The target is RNA polymerase sigma-70 factor from Cytophagales, possibly a single domain of it: MSLENRLDEVKDSDEHHIRLVSLLAVGSEEAFEEIYDLFWDKLLKFVRSKIKSRESAEEIVQEIFVDLWEKRETQQIRHLSGYLFRSARNKVLDALRAQIVRDQHRDYFFRQNNRKDSGTEASLAFQDLSDAVHISLTRMPEKTREIFRMNRFEFLTVREISSRLQLSERTVEYHIAHALRILRFYLKDFLPSIVLLLIA
The starting binder is a nanobody, numbered sequentially along the chain: QVQLVESGGGLVQAGGSLRLSCAASGSDISILRAGWYRQAPGKQREVVATSLSSEHTIYADSVKGRFTISRDNDKNTVDLQMNNLKPEDTADYYCRAYISQGGSPQKKYWGQGTQVTVSS

The predicted pose of the binder on its target:
């Protein structure tokens, strides 16, 4: 009974999201408003976890919805939540990359005896981190890696993963925690803010 | 406590102009999304203009080129400049805003409305 009610709730939510995307594509401002109401606070919470400035985080979330509206006729959205959170992650990544480049440029300017290119140093740090993340993913058991990708890169909730893979929510949570332990071990020497950007 | 206060409505001849203003009051508020709606007698309320951010706006086709929405985040105001008014623009005009206070989840607010009458 309770599990069946939860599955029906998830199916109704997915069907509702599909309907909203269809209406948005033909210019329904009511559908756009409903999507905004469903996701604004969730997206802001996610962005605020990465960006300290409330104003900057709000600007990023505003940009997500501007893009959603402007691209409504050409966008093919298969999973509304995943699309919005991927957009949020990308905009956060861009904002953090820009901050890192500015900080490297300032450091290079003050260290006049060094001829290092600050932009090149930041690029090399990201490459090393990218390699470490790749190695970490190859060291994960296949099921753990699959669940981690669904959660962190496809932005599916524990409940959605549980339903799709027919695993208990506790089992899904175990795999996510296991993946994070593996990542923490391999990424321990990197700057925490850069690590959060890649694994969040 | 957040309140929206509208002003600027009135009677104007066709071809004239009016500027509607909507001021949001309250401490530590952030206007996230705002717009103007209108409702003519016997008709459903419709969107006139929406400000998604300080730089991005949406207009109903019937008002494009004649109406301009603007907002001032420092003064917490959302204005609608209405030019070349026509009798079919006669309606009650309502301000709507999505407002966060102190970083709290946004809430939706409506103003009380201001009447615009355009005579031929």
């Amino acid at each position: 009974m309770s599990l069946e009610n939860r599955l029906d709730e998830v199916k109704d939510s997915d069907e509702h999201h599909i309907r909203l995307v269809s209406l948005l594509a033909v210019g329904s401002e009511e559908a756009f408003e409903e999507i905004y109401d469903l996701f604004w606070d969730k997206l802001l919470k996610f962005v605020r976890s990465k960006i300290k400035s409330r104003e900057s985080a709000e600007e990023i979330v505003q940009e997500i919805f501007v893009d959603l509206w402007e691209k409504r006729e050409t966008q093919q959205i298969r999973h509304l939540s995943g699309y919005l959170f991927r957009s949020a992650r990308n905009k956060v990544l861009d904002a953090l990359r820009a901050q890192i480049v500015r900080d490297q440029h300032r450091d290079y300017f003050f260290r006049q005896n060094n001829r290092k290119d600050s932009g090149t140093e930041a690029s090399l740090a990201f490459q090393d981190l990218s390699d470490a993340v790749h190695i970490s993913l190859t060291r994960m058991p296949e099921k753990t890696r699959e669940i981690f990708r669904m959660n962190r890169f496809e932005f599916l909730t524990v409940r959605e993963i549980s339903s799709r893979l027919q695993l208990s929510e506790r089992t899904v949570e175990y795999h996510i925690a296991h993946a994070l332990r593996i990542l923490r071990f391999y990424l321990k020497d990197f700057l925490p803010s850069i690590v959060l950007l890649l694994i969040a | 406590q957040v309140q929206l206060v509208e002003s600027g409505g009135g009677l104007v001849q066709a071809g004239g102009s009016l500027r509607l203003s909507c001021a949001a009051s309250g401490s530590d508020i952030s206007i996230l999304r705002a717009g103007w709606y209108r409702q003519a007698p016997g008709k459903q309320r419709e969107v006139v203009a929406t400000s998604l951010s300080s730089e991005h706006t949406i207009y109903a086709d019937s008002v494009k080129g004649r109406f301009t929405i603007s907002r001032d985040n420092d003064k917490n105001t959302v204005d609608l400049q209405m030019n070349n008014l026509k009798p079919e623009d006669t309606a009650d005009y309502y301000c709507r805003a999505y407002i966060s206070q102190g970083g709290s989840p946004q809430k939706k607010y409506w103003g009380q409305g201001t009447q615009v009458t355009v005579s031929s």
Every structure and every outcome below is a prediction model's reading of the interface, not a laboratory measurement.

Three substitutions in CDR3 come first: Tyr98 to His, Ser104 to Leu and Lys108 to Phe. How does this variant compare with the starting design? Computed binding goes up. Tyr98 had bonded to the target's Glu33 and lain against its Tyr36; His98 hydrogen-bonds to Tyr36 and also touches Trp40. Leu104 gains a backbone hydrogen bond to the target's Arg54, where Ser104 had no steady contact. Lys108 gives up a salt bridge with the target's Asp37, but binder Arg33 now makes one there, leaving Phe108 to rest on Tyr36. An aromatic side chain plausibly suits that aromatic neighbor, though the three changes are not separated. All three enter the template.

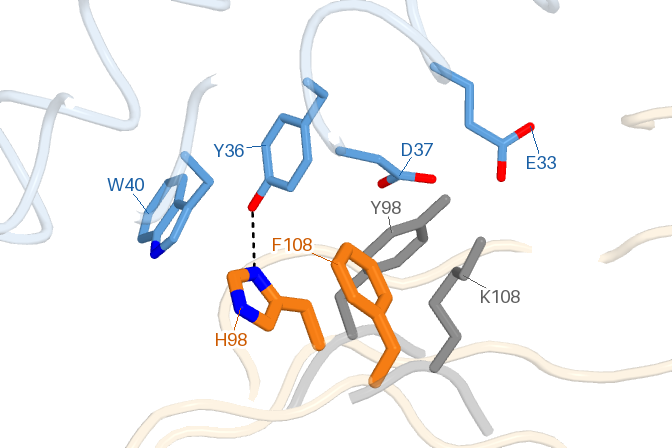
Close-up of Tyr98 to His and Lys108 to Phe, with the old side chains in gray, the new ones in orange and the target's Glu33, Tyr36, Asp37 and Trp40 in blue. Throughout, dashed lines are the polar contacts of just the one model drawn; only those that persist from model to model count as bonds in the text.

What follows from Ser53 to Asp, Ile58 to Leu and Tyr59 to Ser in CDR2, together with His98 to Asn in CDR3? The set is predicted to be strongly deleterious, and the template stays as it was. In the template, Ile58 lies against the target's Glu29, Phe32 and Trp69, Tyr59 makes a backbone hydrogen bond to Glu29, and Ser53 only grazes Gln62 and Val66. The model cannot place the variant reliably, so its new contacts cannot be read. One possible cost is at 98, where Asn lacks the aromatic ring that His sets against Tyr36 and Trp40.

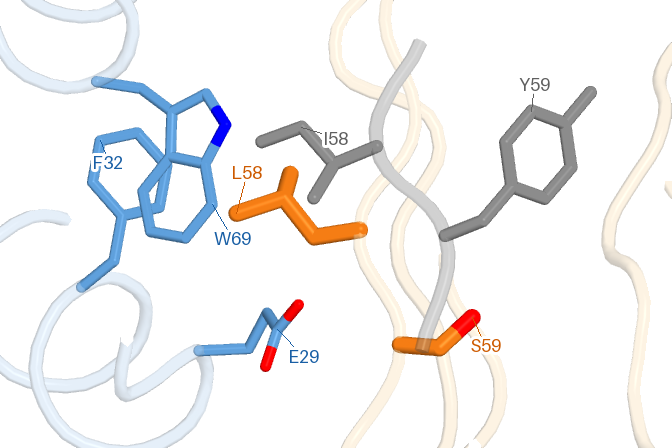
Close-up of Ile58 to Leu and Tyr59 to Ser, with the target's Glu29, Phe32 and Trp69.

Now consider Arg33 to Asn in CDR1 with Leu52 to Gln, His56 to Trp and Ile58 to Phe in CDR2. Is this combination expected to enhance affinity or reduce it? It is expected to reduce affinity greatly, so the template is unchanged. Arg33 had paired with the target's Glu33 and Asp37, Leu52 had covered Phe32 and Val66, and His56 had touched Val66. No trustworthy arrangement emerges for the replacements. Asn33 is uncharged, so it cannot replace Arg's attraction to two acidic residues; that may be part of the loss, but four changes came together.

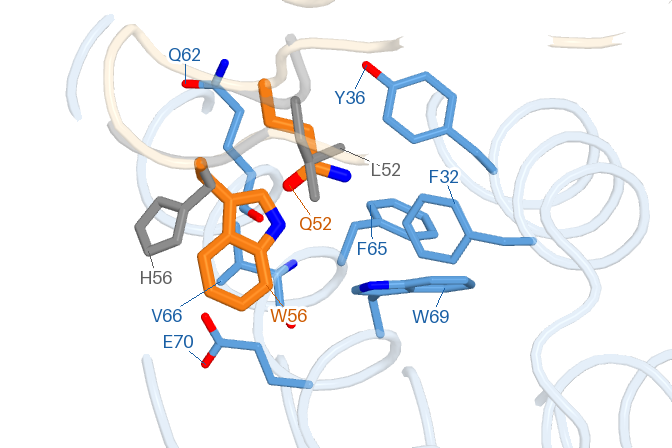
Close-up of Leu52 to Gln and His56 to Trp, with the variant laid onto the earlier design's pose, near the target's Phe32, Tyr36, Gln62, Phe65, Val66, Trp69 and Glu70.

How does the template respond to Leu32 to Tyr in CDR1, Leu52 to Lys and Ser53 to Glu in CDR2, and Phe108 to Ala in CDR3? Very poorly: the variant underperforms it in silico by a wide margin and is not kept. Leu32 had sat against the target's Trp40 and Glu58 with a backbone hydrogen bond to Gln62, while Leu52 had covered Phe32 and Val66. The prediction offers no dependable pose to show what replaces them. A likely contributor is Lys52, which brings a charge to a greasy patch, although the other three changes could matter too.

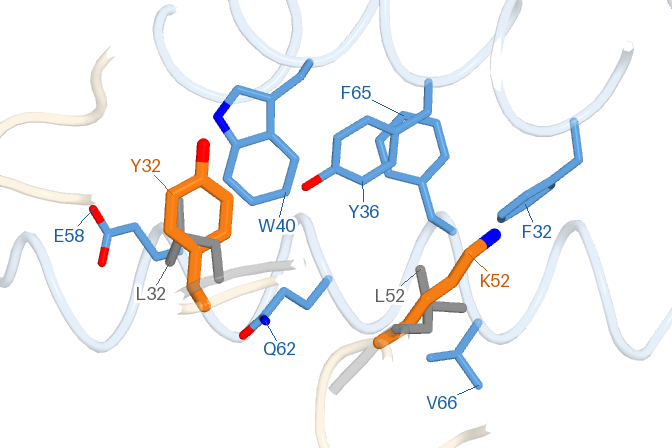
Close-up of Leu52 to Lys and Leu32 to Tyr, with the variant laid onto the earlier design's pose, near the target's Phe32, Tyr36, Trp40, Glu58, Gln62, Phe65 and Val66.

What if Leu52 becomes Pro in CDR2 while Gly102 becomes Thr and Phe108 becomes Leu in CDR3? The trio is predicted to be very harmful, and the template carries on without it. Leu52 had rested on the target's Phe32 and Val66, Phe108 on Tyr36, and Gly102 had merely come near Arg54. With the variant's placement uncertain, none of the new contacts can be trusted. Leu108 is still greasy but has no aromatic ring to set against Tyr36, which may account for some of the drop.

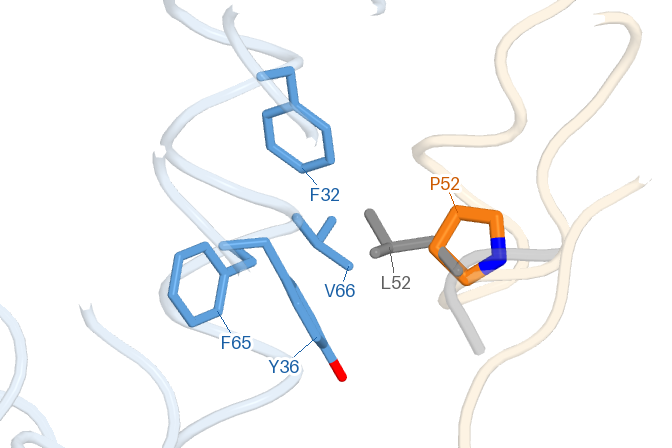
Close-up of Leu52 to Pro, with the variant laid onto the earlier design's pose, near the target's Phe32, Tyr36, Phe65 and Val66.

Next come Ser53 to Thr in CDR2 and, in CDR3, Pro105 to Thr and Gln106 to Gly. Are they beneficial, neutral or deleterious? They are predicted to be beneficial, and all three are carried forward. Thr53 now rests on the target's Gln62, which Ser53 only grazed; the slightly larger side chain may help. Thr105 and Gly106 come lightly near Asp41. There are losses as well: Gln106 gives up its hydrogen bond to Glu58, and Arg33 its salt bridge with Asp37. On balance, the contacts do not fully explain the improvement.

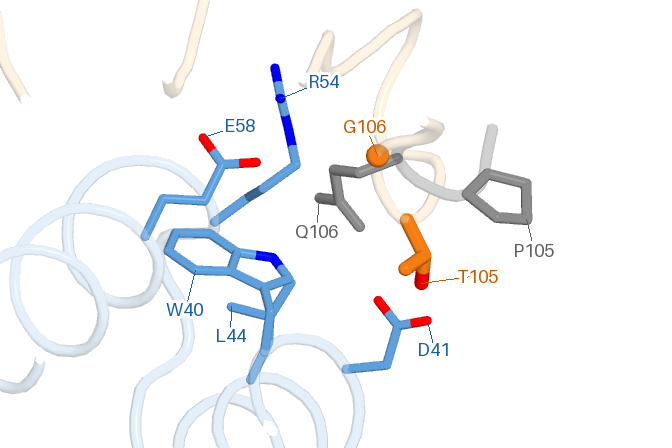
Close-up of Gln106 to Gly and Pro105 to Thr, with the target's Trp40, Asp41, Leu44, Arg54 and Glu58.

Does the template gain or lose from Leu32 to Gly in CDR1, Ile58 to Asn in CDR2, and Ser100 to Thr and Gln101 to Thr in CDR3? It gains: the variant outperforms it in silico and becomes the new template. This is surprising at first, because Gly32 and Asn58 keep only light contacts where Leu32 and Ile58 had broad ones. But the whole binder shifts on the target. Asp28 now pairs with the target's Arg54, Ser30 hydrogen-bonds to Glu58, and Arg33 reaches Glu29. Thr100 bonds to Trp40 instead of Arg54, while Thr101 still has no steady contact. Arg96 loses a salt bridge with Asp37, and His98 its hydrogen bond to Tyr36. The benefit may come from the new charge pairs, but no single substitution can be credited.

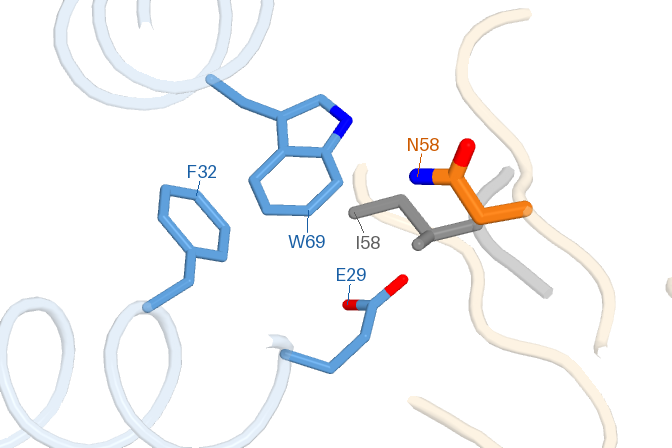
Close-up of Ile58 to Asn, with the target's Glu29, Phe32 and Trp69.

With the binder in its new position, what do Asp28 to Glu in CDR1, Thr50 to Lys and Leu52 to Phe in CDR2, and Thr100 to Arg in CDR3 do? Computed binding goes down sharply, and none of them is kept. Leu52 now touches the target's Phe32, Tyr36, Gln62, Phe65 and Val66 and makes a backbone hydrogen bond to Gln62. The model finds no convincing pose for the variant. Glu28 keeps the negative charge that faces Arg54, so charge loss there is not the issue. Phe52 may simply be too large for Leu's crowded site.

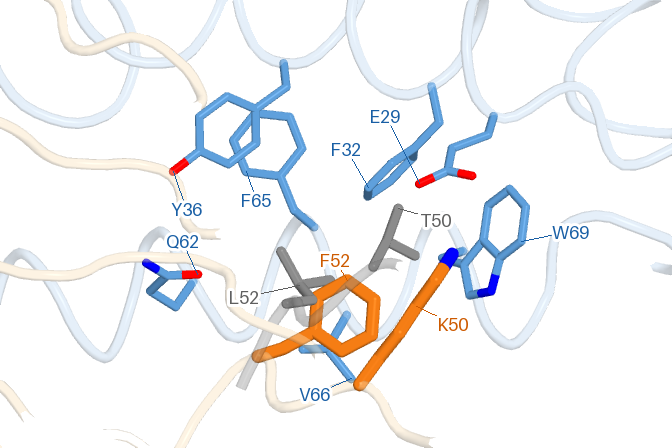
Close-up of Leu52 to Phe and Thr50 to Lys, with the target's Glu29, Phe32, Tyr36, Gln62, Phe65, Val66 and Trp69.

Leu52 to Met and His56 to Tyr in CDR2 are now joined by Arg96 to Leu in CDR3. Would this variant replace the template? No, it is predicted to be far inferior. His56 had touched the target's Val66 and Glu70, with a hydrogen bond to the latter, and Arg96 had formed a salt bridge with Glu33. The variant's own interface remains unresolved. Leu96 cannot answer the negative charge of Glu33, a plausible reason for part of the loss, though Met52 and Tyr56 are not cleared.

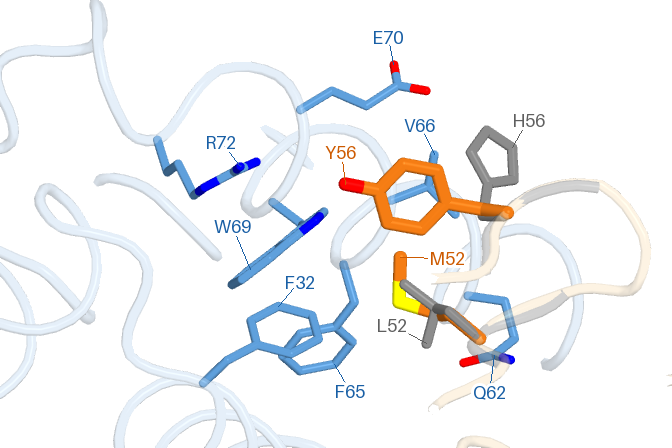
Close-up of Leu52 to Met and His56 to Tyr, with the variant laid onto the earlier design's pose, near the target's Phe32, Gln62, Phe65, Val66, Trp69, Glu70 and Arg72.

How does computed binding change with Ser30 to His in CDR1 and Leu52 to Val, His56 to Tyr and Asn58 to Trp in CDR2? It falls heavily, so the template stands. Here the contacts can be read, and many look sound. His30 touches the target's Glu58 and Gln62, Tyr56 keeps the contacts of His56, and Trp58 lies more fully on Glu29 and Trp69. The visible loss is at 52: Val, a smaller side chain, holds Phe32, Val66 and the backbone bond to Gln62 but no longer touches Tyr36 or Phe65. That may hurt, yet it hardly explains so large a drop.

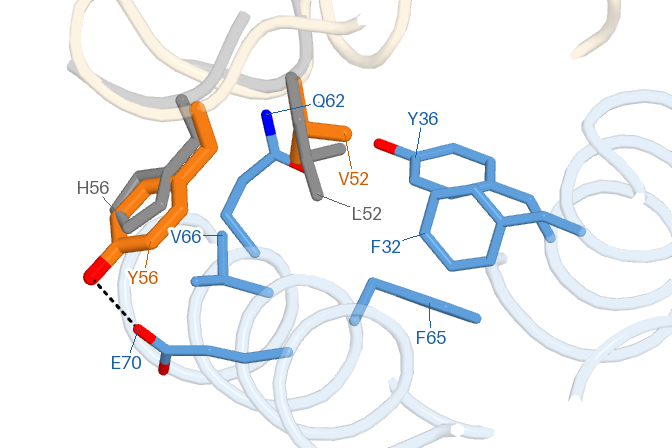
Close-up of Leu52 to Val and His56 to Tyr, with the target's Phe32, Tyr36, Gln62, Phe65, Val66 and Glu70.

What is the effect of Arg33 to Gly in CDR1, Leu52 to Gly in CDR2, and Arg96 to Asn and Gly103 to Phe in CDR3? The combination is expected to reduce affinity drastically, and it is set aside. Arg33 had paired with the target's Glu29 and Glu33, Arg96 with Glu33, and Gly103 had made a backbone hydrogen bond to Arg48. No credible pose shows what the new residues do. Removing two positive charges from an acidic patch probably weakens the attraction, but the separate contributions are unknown.

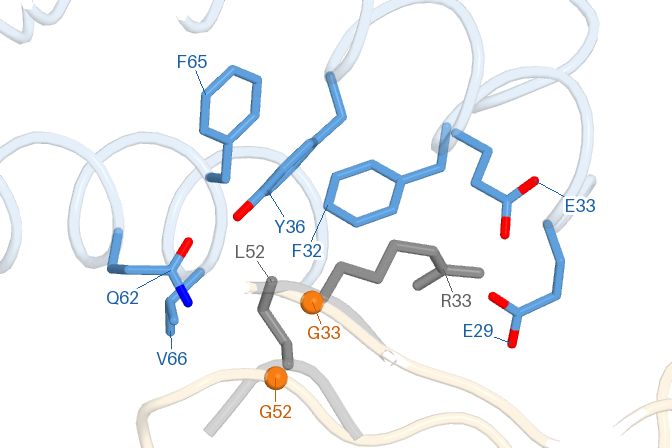
Close-up of Arg33 to Gly and Leu52 to Gly, with the variant laid onto the earlier design's pose, near the target's Glu29, Phe32, Glu33, Tyr36, Gln62, Phe65 and Val66.

Asp28 to Gly in CDR1 is paired with Ser54 to Pro and His56 to Thr in CDR2. Is the result better, worse or level? It is about level: the set is predicted to be neutral, and the template keeps its own residues. Gly28 loses the salt bridge with the target's Arg54 but makes a backbone hydrogen bond to it. Thr56 has only slight contact with Val66, Trp69 and Glu70, and position 54 touches nothing steadily before or after. Elsewhere, Thr100 and Thr101 gain backbone bonds to Arg54, and Leu104 meets Leu44, while Gly103 loses its bond to Arg48. These gains may offset the losses.

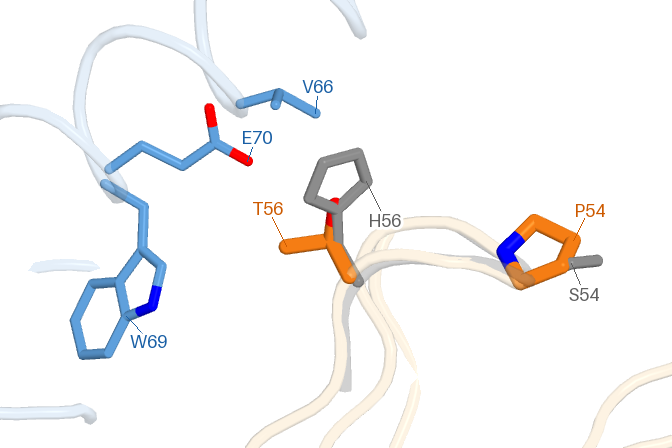
Close-up of His56 to Thr and Ser54 to Pro, with the target's Val66, Trp69 and Glu70.

Can the template accommodate Ser30 to Phe in CDR1 with His98 to Ile, Gly103 to Gln and Phe108 to Arg in CDR3? The model says no: the variant is predicted to be severely deleterious. Phe30 spreads over the target's Trp40, Glu58 and Gln62 but loses Ser30's hydrogen bond to Glu58. Ile98 touches the same Tyr36 and Trp40 as His98. Gln103 loses the bond to Arg48, and Arg108 only skims Asp37, where Phe108 had covered Glu33, Tyr36 and Asp37. That lost aromatic contact may weigh most, even though Arg96 gains a salt bridge with Asp37.

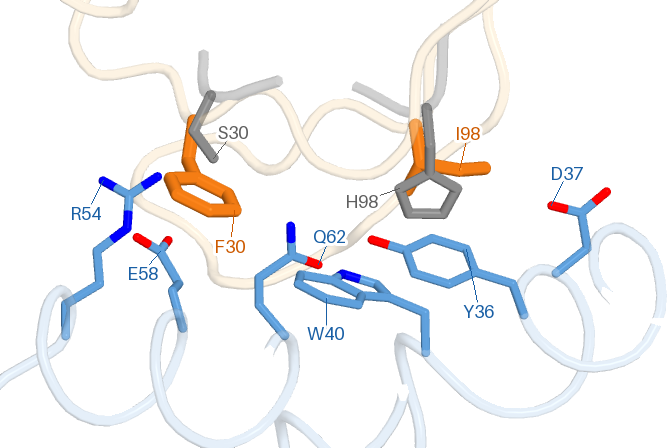
Close-up of His98 to Ile and Ser30 to Phe, with the target's Tyr36, Asp37, Trp40, Arg54, Glu58 and Gln62.

What do Thr50 to Ala and Asn58 to Leu in CDR2, with Thr100 to Leu and Gly102 to Trp in CDR3, do to the prediction? They lower it steeply, and the template is retained. Thr50, Asn58 and Gly102 had made only light contacts, with Glu29, with Glu29 and Trp69, and with Arg48 and Arg54 of the target. Thr100 had hydrogen-bonded to Trp40. The variant's binding mode is left undecided. Leu100 has no polar group in its side chain to renew that bond, which could be one cost among several.

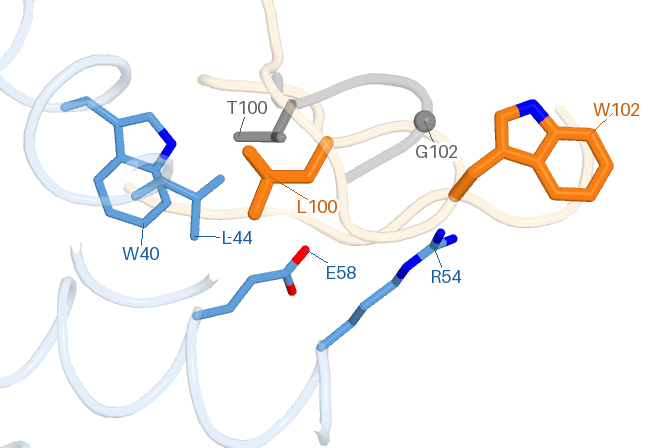
Close-up of Thr100 to Leu and Gly102 to Trp, with the target's Trp40, Leu44, Arg54 and Glu58.

Leu52 to Pro returns in CDR2, this time with Arg96 to Tyr and Gly102 to Glu in CDR3. Helpful, harmless or harmful? Harmful, and by a large margin in the prediction, so nothing changes in the template. Leu52's broad contact and Arg96's salt bridge with the target's Glu33 are both at stake, and the model gives no firm pose for their successors. Glu102 might have been expected to suit the nearby Arg48 and Arg54, but it does not rescue the set. Tyr96 lacks the positive charge that Glu33 seems to favor.

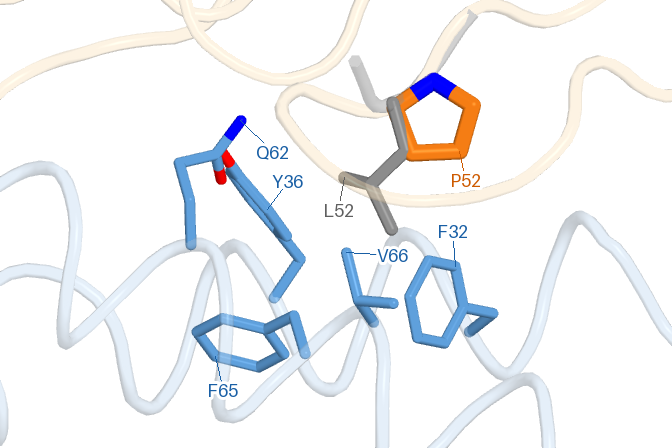
Close-up of Leu52 to Pro, with the variant laid onto the earlier design's pose, near the target's Phe32, Tyr36, Gln62, Phe65 and Val66.

How does the template compare with a variant carrying Asp28 to Trp in CDR1 and Thr105 to Asn and Phe108 to Tyr in CDR3? The template is far ahead in silico. Trp28 has no steady contact in place of Asp28's salt bridge with the target's Arg54. Asn105 gains a backbone hydrogen bond to Asp41, and His98 one to Asp37, but Gly103 loses its bond to Arg48. Tyr108 bonds to the backbone of Glu33 and still touches Glu33 and Asp37, but not Tyr36. The more polar ring may suit this spot less well, though the contacts alone do not account for so large a fall.

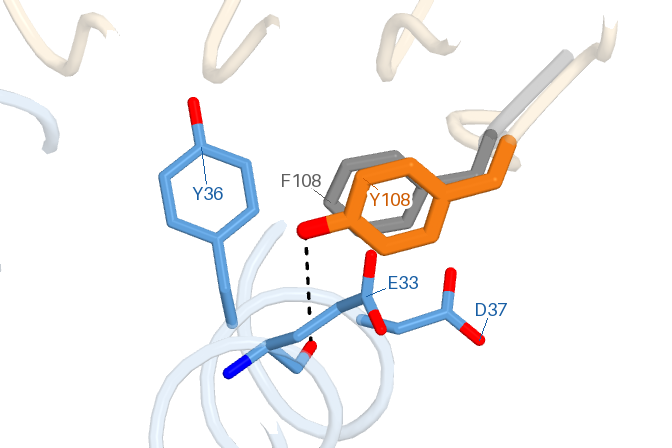
Close-up of Phe108 to Tyr, with the target's Glu33, Tyr36 and Asp37.

What happens with Asp28 to Tyr and Gly32 to Tyr in CDR1, Thr50 to His in CDR2 and Gly106 to Lys in CDR3? Computed binding drops a long way, and the template is kept. Asp28 had paired with the target's Arg54, Gly32 had sat lightly by Tyr36 and Gln62, and Gly106 had made a backbone hydrogen bond to Asp41. The variant has no settled pose. Lys106 would bring a suitable charge toward Asp41, yet the set still fails in the prediction. Two bulky Tyr residues in CDR1 may crowd the interface.

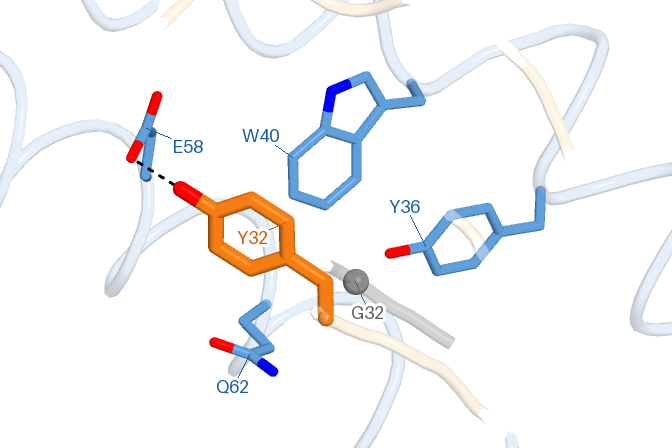
Close-up of Gly32 to Tyr, with the target's Tyr36, Trp40, Glu58 and Gln62.

The overall best is therefore the variant that brought in Gly32, Asn58, Thr100 and Thr101, on top of the earlier His98, Leu104, Phe108, Thr53, Thr105 and Gly106. It is predicted to be far better than the starting design, with a confidently modelled interface: QVQLVESGGGLVQAGGSLRLSCAASGSDISIGRAGWYRQAPGKQREVVATSLTSEHTNYADSVKGRFTISRDNDKNTVDLQMNNLKPEDTADYYCRAHITTGGLTGKFYWGQGTQVTVSS

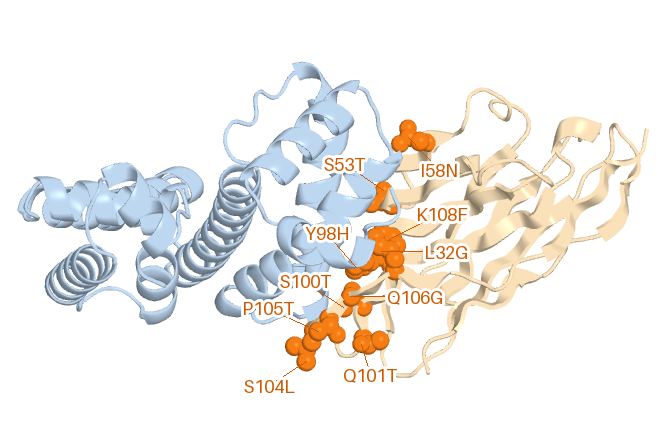
The whole final complex, with the target in pale blue, the binder in pale orange and the side chains that differ from the start as orange spheres.

What does this target want from a binder? The predictions favor a greasy center ringed by matched charges. Leu52 fills the center, against the target's Phe32, Tyr36, Phe65 and Val66; every replacement, whether polar, charged, smaller or larger, appears only in variants that fare far worse, though always with other changes. Arg33 and Arg96 face the acidic Glu29 and Glu33, and they should stay positive, since uncharged substitutes appear only in failures. Position 108 favors Phe: Ala, Leu, Arg and Tyr all sit in losing sets. His98 suits Tyr36 and Trp40, while Asn and Ile there come with losses.

The edges ask for restraint. Small residues are favored at 32 and 106, and Thr at 53 and 100. Asp28 pairs with Arg54, but Gly is tolerated there in a neutral set, whereas Trp and Tyr occur only in poor ones. Likewise, Thr at 56 is tolerated, while Tyr and Trp are not seen to help. The advice, then, is to protect the greasy center and the two Arg residues, and to avoid adding bulk at the rim simply to gain contact. Because the substitutions were tested in groups, each of these preferences remains a computed tendency rather than an isolated effect.